Interviewer: The target is a bacterial DUF2591 domain-containing protein, or possibly one domain of it: MNIEKSLKDIRIACKIADWFSIEQNVDYDFDISLGVLFAEGRMVFYNGNILEFTESITPDRIKYRYHYMTADCDLIFRYDNVPHHSEISTFPDHKHFPEKIIESNPVNIKEIIEEIIESLLAGST

The starting binder is an antibody Fv, numbered sequentially along each chain: VH: QVQLVQSGAEVKKPGASVKVSCKASGYTKDESWFGWFRQAPGQGLEWIGDIDPDDGETNYNEIFKGKATMTADTSTNTAYMELSSLRSEDTAVYYCSRKKYLSRYAYWGQGTLVTVSS VL: DIQMTQRPDSLSASVGDRVTMSCKSSQSRGNKILLIVGLTWYQQKPGQPPKLLIYWAIVQESGVPDRFSGSGSGTDFTFTISSLQPEDIATYYCQNLINDRVTFGQGTKVEIK

Here is the predicted structure of the unmutated complex.
Amino acid sequence: MNIEKSLKDIRIACKIADWFSIEQNVDYDFDISLGVLFAEGRMVFYNGNILEFTESITPDRIKYRYHYMTADCDLIFRYDNVPHHSEISTFPDHKHFPEKIIESNPVNIKEIIEEIIESLLAGST
Amino acid sequence: QVQLVQSGAEVKKPGASVKVSCKASGYTKDESWFGWFRQAPGQGLEWIGDIDPDDGETNYNEIFKGKATMTADTSTNTAYMELSSLRSEDTAVYYCSRKKYLSRYAYWGQGTLVTVSS
Amino acid sequence: DIQMTQRPDSLSASVGDRVTMSCKSSQSRGNKILLIVGLTWYQQKPGQPPKLLIYWAIVQESGVPDRFSGSGSGTDFTFTISSLQPEDIATYYCQNLINDRVTFGQGTKVEIK
């Protein structure tokens, strides 16, 4: 596991997200020699949309949940790799929408922030 | 992998027209716009314009309005750029590119040399 | 239209040197964040199309070596090669994309001594 790359991705993601957020609370803890990382956070963007996330890396696995919602907490999308959708060909990696779950590649916080910011720039939510 | 393949080099006389094609392949689900750029020999890059293939919306650099016409064919995932009333100063390599999302031109074709000589 | 001014026009450096170049936008009015997200750095080697290295002024494109970085804010942007390699001989362009308009700087040519 290369948690140094994950740390770099978290730091750049927080920096770029700050350009578009009115609130950002991100905590992470790591041990490079053990190959472990835990991160969690909440970001509120200028349009009121909210991202809440967790990311956990151990030598055995990577576990993540990225939950993006409106100010009223209505789901916009969620990415996670929790094994409860075995019918998905990219199992356990999948993306949630309000009405469906689809296949996804593994994602990290930098990619999620990019998706959010691109949607903010396009004027869609 | 997103790939852009452009049509081959052209040699034209002053006053003629040329049409360059750019066929995209690979994953383009989140991409929208094709862009056209030129580079005269020994010179920098110059934006001609871009087109959204989904609805045909265009943006043109003002200096190319009336000179360049962009079209797209979604059934073949191909963009076209036509230059009219060619002059010797139109001799350049013409590039197509495609946006990744809306903020950047990440994918580039190999370029098409258009030579205009009498 | 926005003009993008690059400095220097050319430079010559040794392998292993730290190389910097600047890009300045003529746009002084407007949202500074939009200027940053509109700012891209390209590398172009002779006979090749441009290659995107840095977007949003500071973010490395996937697969780009760590020695390439961008910085700056507002109207002043810097591109850095931390340790120049022989394969880095190229012309480097900044590009602004804002208000559906695309403008390039004139380029900075990098050569090895």

Where do they meet?

Designer: On the target's helices. There I12, I16, W19, F20, I117, L121 and A122 offer nonpolar surface, alongside charged K8, K15, K110, E114 and E118. The antibody mainly uses heavy-chain CDR-H3 and light-chain CDR-L1 and CDR-L2. Every structure and binding effect here is predicted, and no binder has been made or tested. Each step is compared with the parent sequence, the best design up to that point.

Interviewer: What happens with heavy-chain Y101Q and L102F plus light-chain V37L?

Designer: In CDR-H3, Y101 lies against target E114 and E118, while L102 touches A122 and hydrogen-bonds to E118 through its backbone. V37, in CDR-L1, meets target W19, F20 and L121. The variant scores far below the parent sequence. It has no reliable pose, so crowding by the larger leucine or phenylalanine is only a guess.

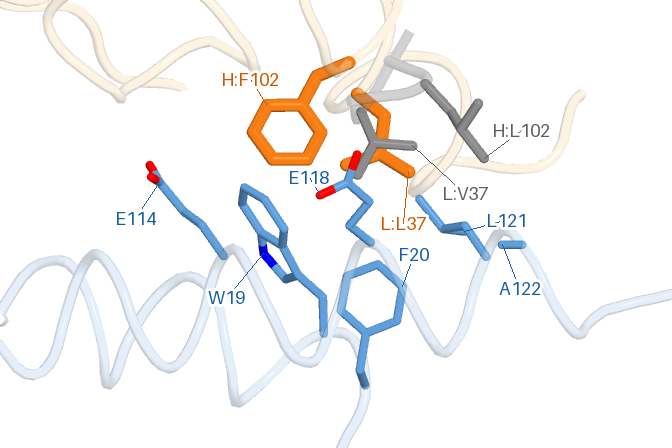
Light-chain V37L and heavy-chain L102F near target W19, F20, E118 and A122, with old side chains gray, new ones orange and target residues blue. Here and below, any dashes link polar atoms that lie close in one sampled model; some don't hold up in repeat predictions, and the text doesn't count them.

Interviewer: And heavy-chain Y101D and R104K with light-chain I33M?

Designer: Like Y101, R104 faces target E114 and E118, forming salt bridges with both. I33, in CDR-L1, rests on target W19 and F20. The result is a large predicted loss, with the binding position uncertain. Aspartate may be repelled by the glutamates, and lysine keeps arginine's charge without its broad hydrogen-bonding group, but neither swap is isolated.

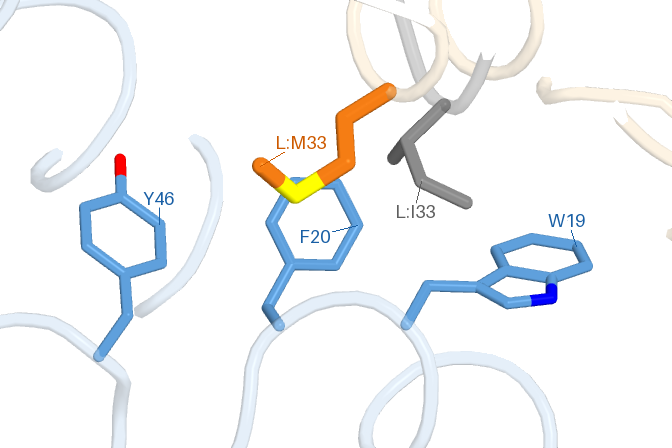
Light-chain I33M beside target W19 and F20.

Interviewer: How about heavy-chain Y101T and L102G, with light-chain V37G and Y55Q?

Designer: The new position here is Y55, a framework residue that leans on target E114 and hydrogen-bonds to it. The others cover target E114, E118, A122 and the W19 patch. This combination is far inferior by the score, and no dependable complex emerges. Trimming so many side chains together may remove too much contact surface.

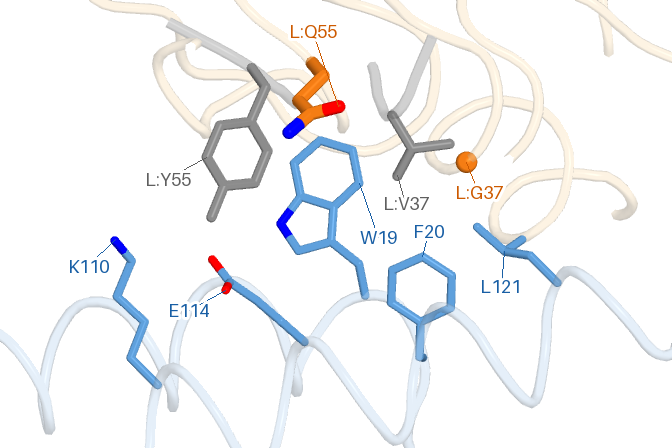
Light-chain V37G and Y55Q with target W19, F20, E114 and L121.

Interviewer: What of heavy-chain L102R and S103F, with light-chain I33P and V37I?

Designer: S103 hydrogen-bonds to target E118, next to L102 on A122, while I33 and V37 share W19 and F20. The variant is predicted to bind more weakly. F103 now lies against target E118 and L121, I37 keeps valine's partners, and light-chain V59 reaches I16. But R102 lacks the backbone bond, P33 touches only F20, heavy-chain Y101 leaves E114, and heavy-chain R104 loses both salt bridges. Those losses may outweigh the added packing.

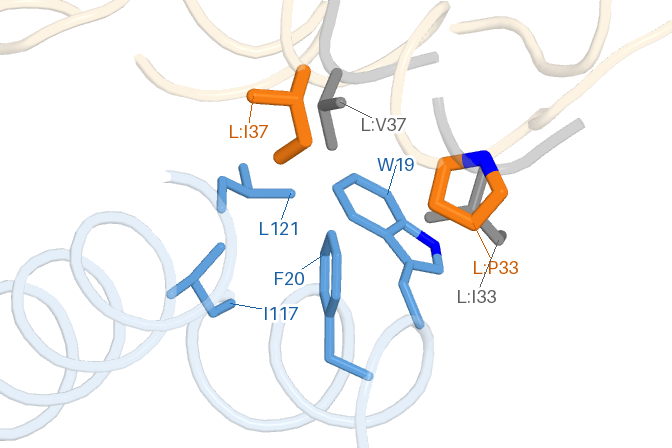
Light-chain V37I and I33P near target W19, F20 and L121.

Interviewer: Suppose we take heavy-chain L102F and S103A, with light-chain I33E and V37T?

Designer: The heavy-chain pair supplies hydrogen bonds to target E118, and the light-chain pair covers W19 and F20. The score falls far below that of the parent sequence, and the pose is unresolved. Alanine cannot make serine's side-chain bond, and glutamate and threonine bring polar groups to an aromatic patch. Either change could be costly.

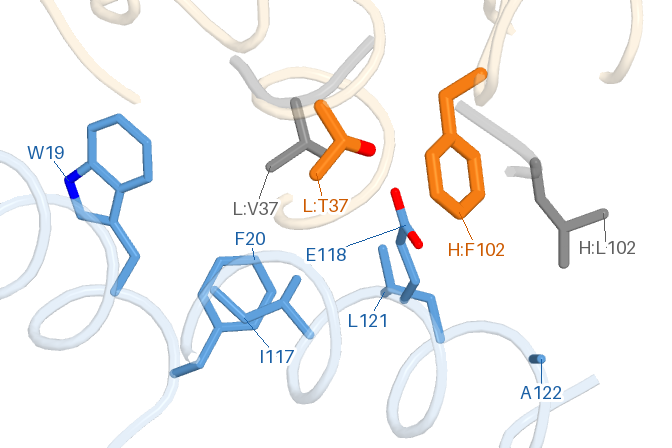
Light-chain V37T and heavy-chain L102F with target W19, F20, E118 and A122.

Interviewer: What do light-chain V37W and Y55H do?

Designer: V37 sits against target W19, F20 and L121, and Y55 bonds to E114. Swapping them brings a large predicted loss, with no trustworthy pose. Tryptophan may be too bulky for valine's place, and histidine may not reach as far as tyrosine's hydroxyl.

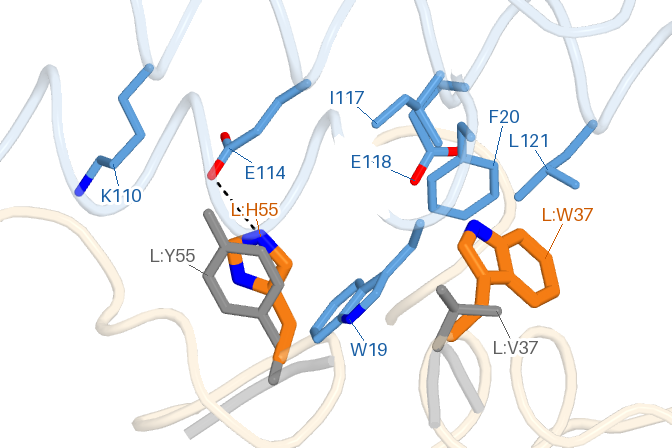
Light-chain V37W and Y55H among target W19, F20, E114 and L121.

Interviewer: And heavy-chain Y101S with light-chain L34E?

Designer: Y101 contacts the target's two glutamates, while L34, in CDR-L1, only grazes target L121. The pair is much inferior by the score. Without a credible pose the cause is unclear, though a charge next to the target's leucine could be unfavorable.

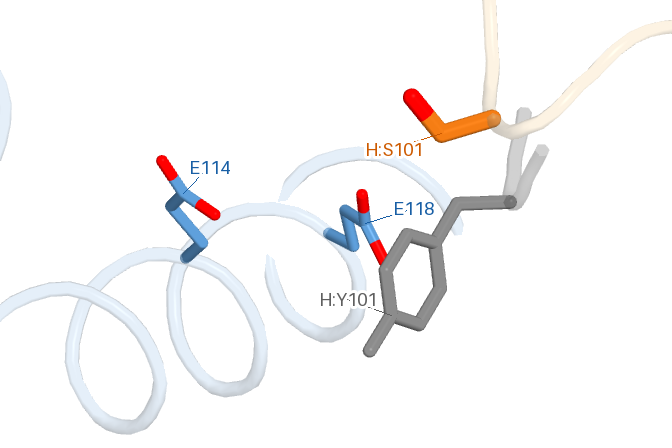
Heavy-chain Y101S beside target E114 and E118.

Interviewer: What about heavy-chain D30T with light-chain I33P?

Designer: D30, in CDR-H1, has no lasting contact with the target, and I33 rests on W19 and F20. This variant is predicted to bind much more weakly, and its placement is uncertain. Proline restricts the backbone and might reshape CDR-L1, but its effect cannot be separated from that of D30T.

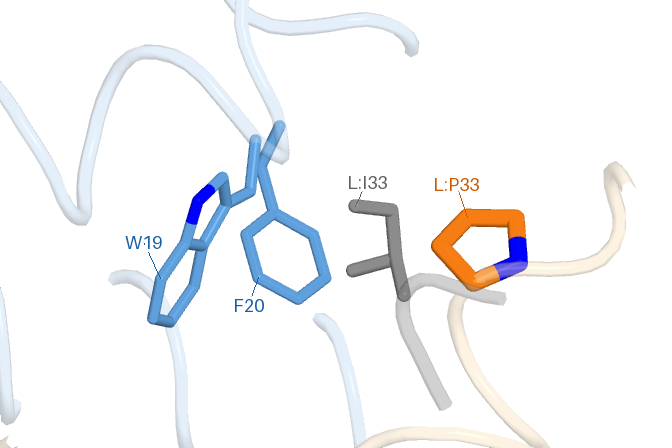
Light-chain I33P near target W19 and F20, with the variant laid onto the earlier design's pose.

Interviewer: How do heavy-chain D55N and L102R fare with light-chain I36K?

Designer: D55, in CDR-H2, makes no steady target contact. L102 holds target E118 and A122, and I36, in CDR-L1, touches W19. This is a predicted gain, and all three swaps enter the parent sequence. R102 keeps the backbone bond and the A122 contact, K36 still lies on W19, and N55 stays out of contact. Light-chain I58 adds target I16, and light-chain V59 adds K110. Each swap makes the binder more positive, which may suit the nearby glutamates. Yet heavy-chain R104 loses both salt bridges and Y101 leaves E114, so the contacts explain the gain only partly.

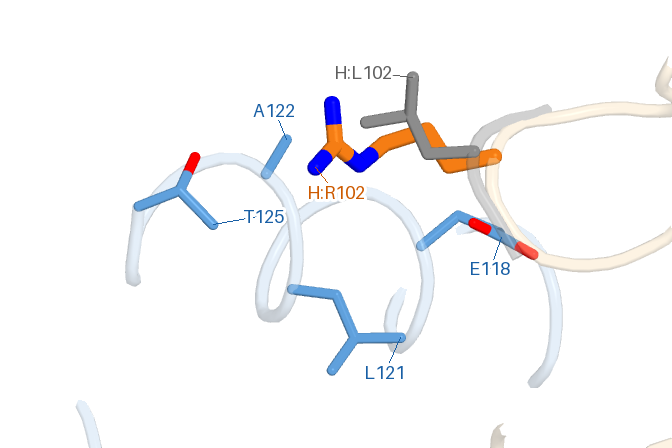
Heavy-chain L102R near target E118, L121 and A122.

Interviewer: From there, what about heavy-chain R104K with light-chain I33F, Y55A and I58V?

Designer: R104 now just brushes target E114 and E118. I33 covers W19 and F20, Y55 bonds to E114, and I58, in CDR-L2, contacts target I12, K15, I16 and W19. The variant scores far below the parent sequence and has no convincing pose. Alanine removes Y55's hydrogen bond and valine shortens a well-connected side chain, both plausible costs.

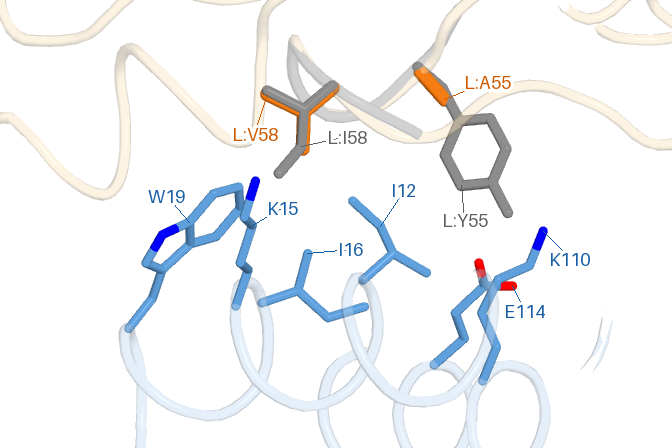
Light-chain I58V and Y55A near target I12, K15, I16, W19 and E114, with the variant laid onto the earlier design's pose.

Interviewer: And heavy-chain Y101G with light-chain G30V?

Designer: Y101 at this point lies against target E118 alone, and G30, in CDR-L1, has no regular partner on the target. The pair is superior by the score, and both swaps carry forward. G101 hardly touches E118, and V30 makes no steady contact. Heavy-chain R102 now packs against E118, while light-chain V59 moves from target K110 to I12. Heavy-chain S103 loses its bond to E118, and light-chain W56 also leaves that residue. The loops may be settling differently, but the contacts give no clear reason. Evidently the tyrosine is dispensable in this setting.

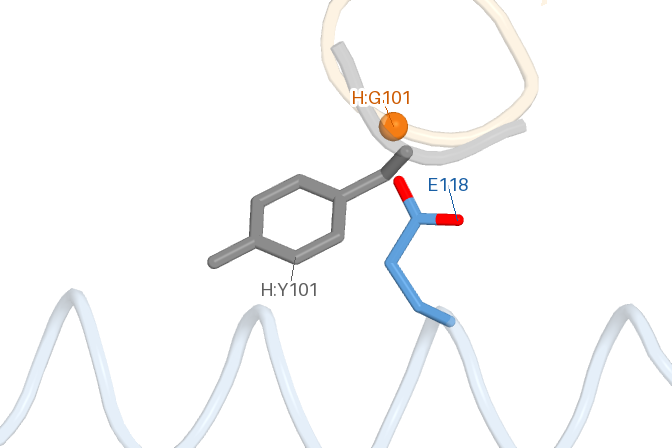
Heavy-chain Y101G beside target E118.

Interviewer: What comes of heavy-chain G101S and S103W?

Designer: Both old residues merely skim target E118. The variant scores about level with the parent sequence, which is retained. S101 remains marginal, while W103 covers target E118 and L121. Light-chain V37 gains L121 and V59 gains K110. However, heavy-chain R102 loses its bond and packing with E118, and light-chain W56 leaves W19. The gains and losses seem to cancel.

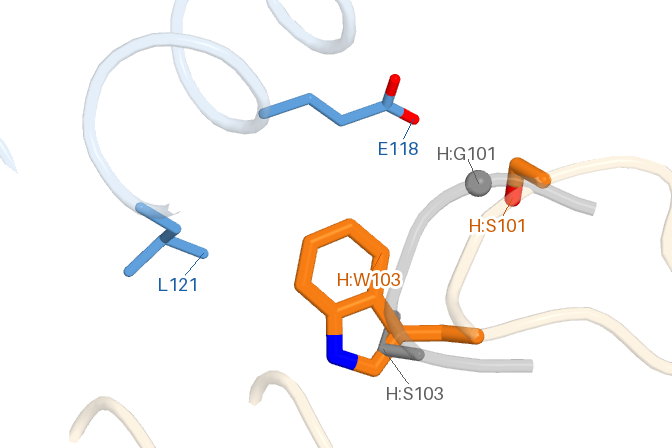
Heavy-chain S103W and G101S near target E118 and L121.

Interviewer: How about heavy-chain P53L and S103F, with light-chain I33P and E61G?

Designer: P53, in CDR-H2, and E61, in CDR-L2, have no steady target contacts. S103 grazes target E118, and I33 rests on W19 and F20. The variant is predicted to bind more tightly and becomes the parent sequence. F103 packs against E118 and L121, P33 keeps both aromatic partners, and L53 and G61 stay out of contact. Heavy-chain R104 regains its salt bridge to target E114, light-chain L34 settles on L121, and light-chain W56 gains E118 while leaving W19. Fuller coverage of that helix may be the reason. S103F and I33P also appeared together in a predicted loss, so their value seems to depend on the surrounding sequence.

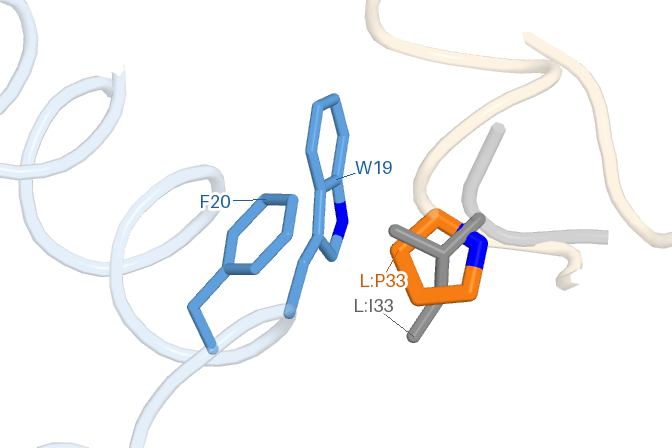
Light-chain I33P beside target W19 and F20.

Interviewer: And heavy-chain E57K with light-chain R29K, K36A and G61A?

Designer: Only K36 has a steady contact, with target W19. The score is essentially unchanged, so the parent sequence stays. A36 still touches W19, and the other new residues remain out of contact. That suggests the lysine's length and charge are not essential there.

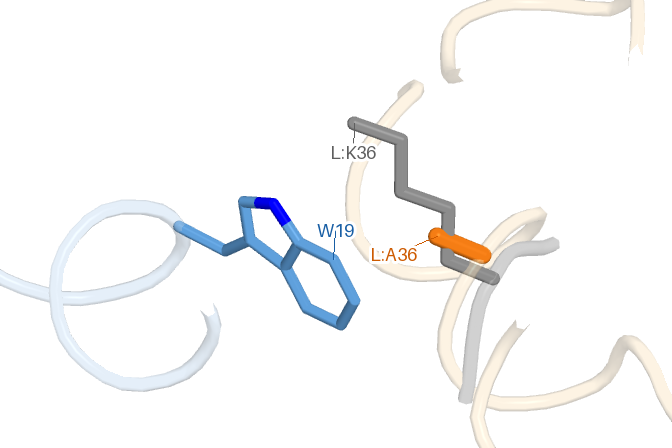
Light-chain K36A beside target W19.

Interviewer: Which design is best overall?

Designer: The one with heavy-chain P53L, D55N, Y101G, L102R and S103F, and light-chain G30V, I33P, I36K and E61G. It scores far above the start, with a confidently predicted interface: VH: QVQLVQSGAEVKKPGASVKVSCKASGYTKDESWFGWFRQAPGQGLEWIGDIDLDNGETNYNEIFKGKATMTADTSTNTAYMELSSLRSEDTAVYYCSRKKGRFRYAYWGQGTLVTVSS VL: DIQMTQRPDSLSASVGDRVTMSCKSSQSRVNKPLLKVGLTWYQQKPGQPPKLLIYWAIVQGSGVPDRFSGSGSGTDFTFTISSLQPEDIATYYCQNLINDRVTFGQGTKVEIK

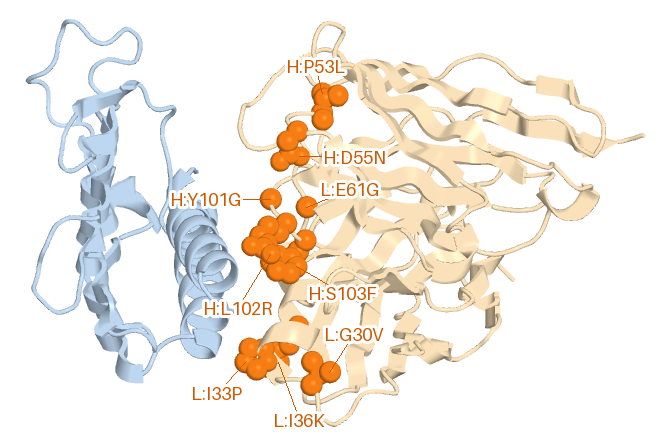
The whole final complex, with the target pale blue, the binder pale orange and side chains that differ from the start as orange spheres.

Interviewer: So what does this target want from a binder?

Designer: The predictions favor compact nonpolar residues against target W19 and F20, here light-chain P33 and V37, with lysine or alanine tolerated at neighboring position 36. Light-chain W56, I58 and V59 spread hydrophobic contact over target I12, I16 and I117, and light-chain L34 and heavy-chain F103 cover L121.

The target's charged residues get polar partners. E114 takes a hydrogen bond from light-chain Y55 and a salt bridge from heavy-chain R104. E118 bonds to the backbone of heavy-chain R102, whose side chain is positioned by A122. K8 pairs with light-chain Q60 and D66.

The predictions argue against replacing light-chain V37 or Y55, exchanging heavy-chain R104 for lysine, or putting acidic residues beside the target's glutamates or nonpolar patch. Every variant with such a swap scores below its parent sequence, but each carries other swaps too, so these are cautions rather than isolated effects.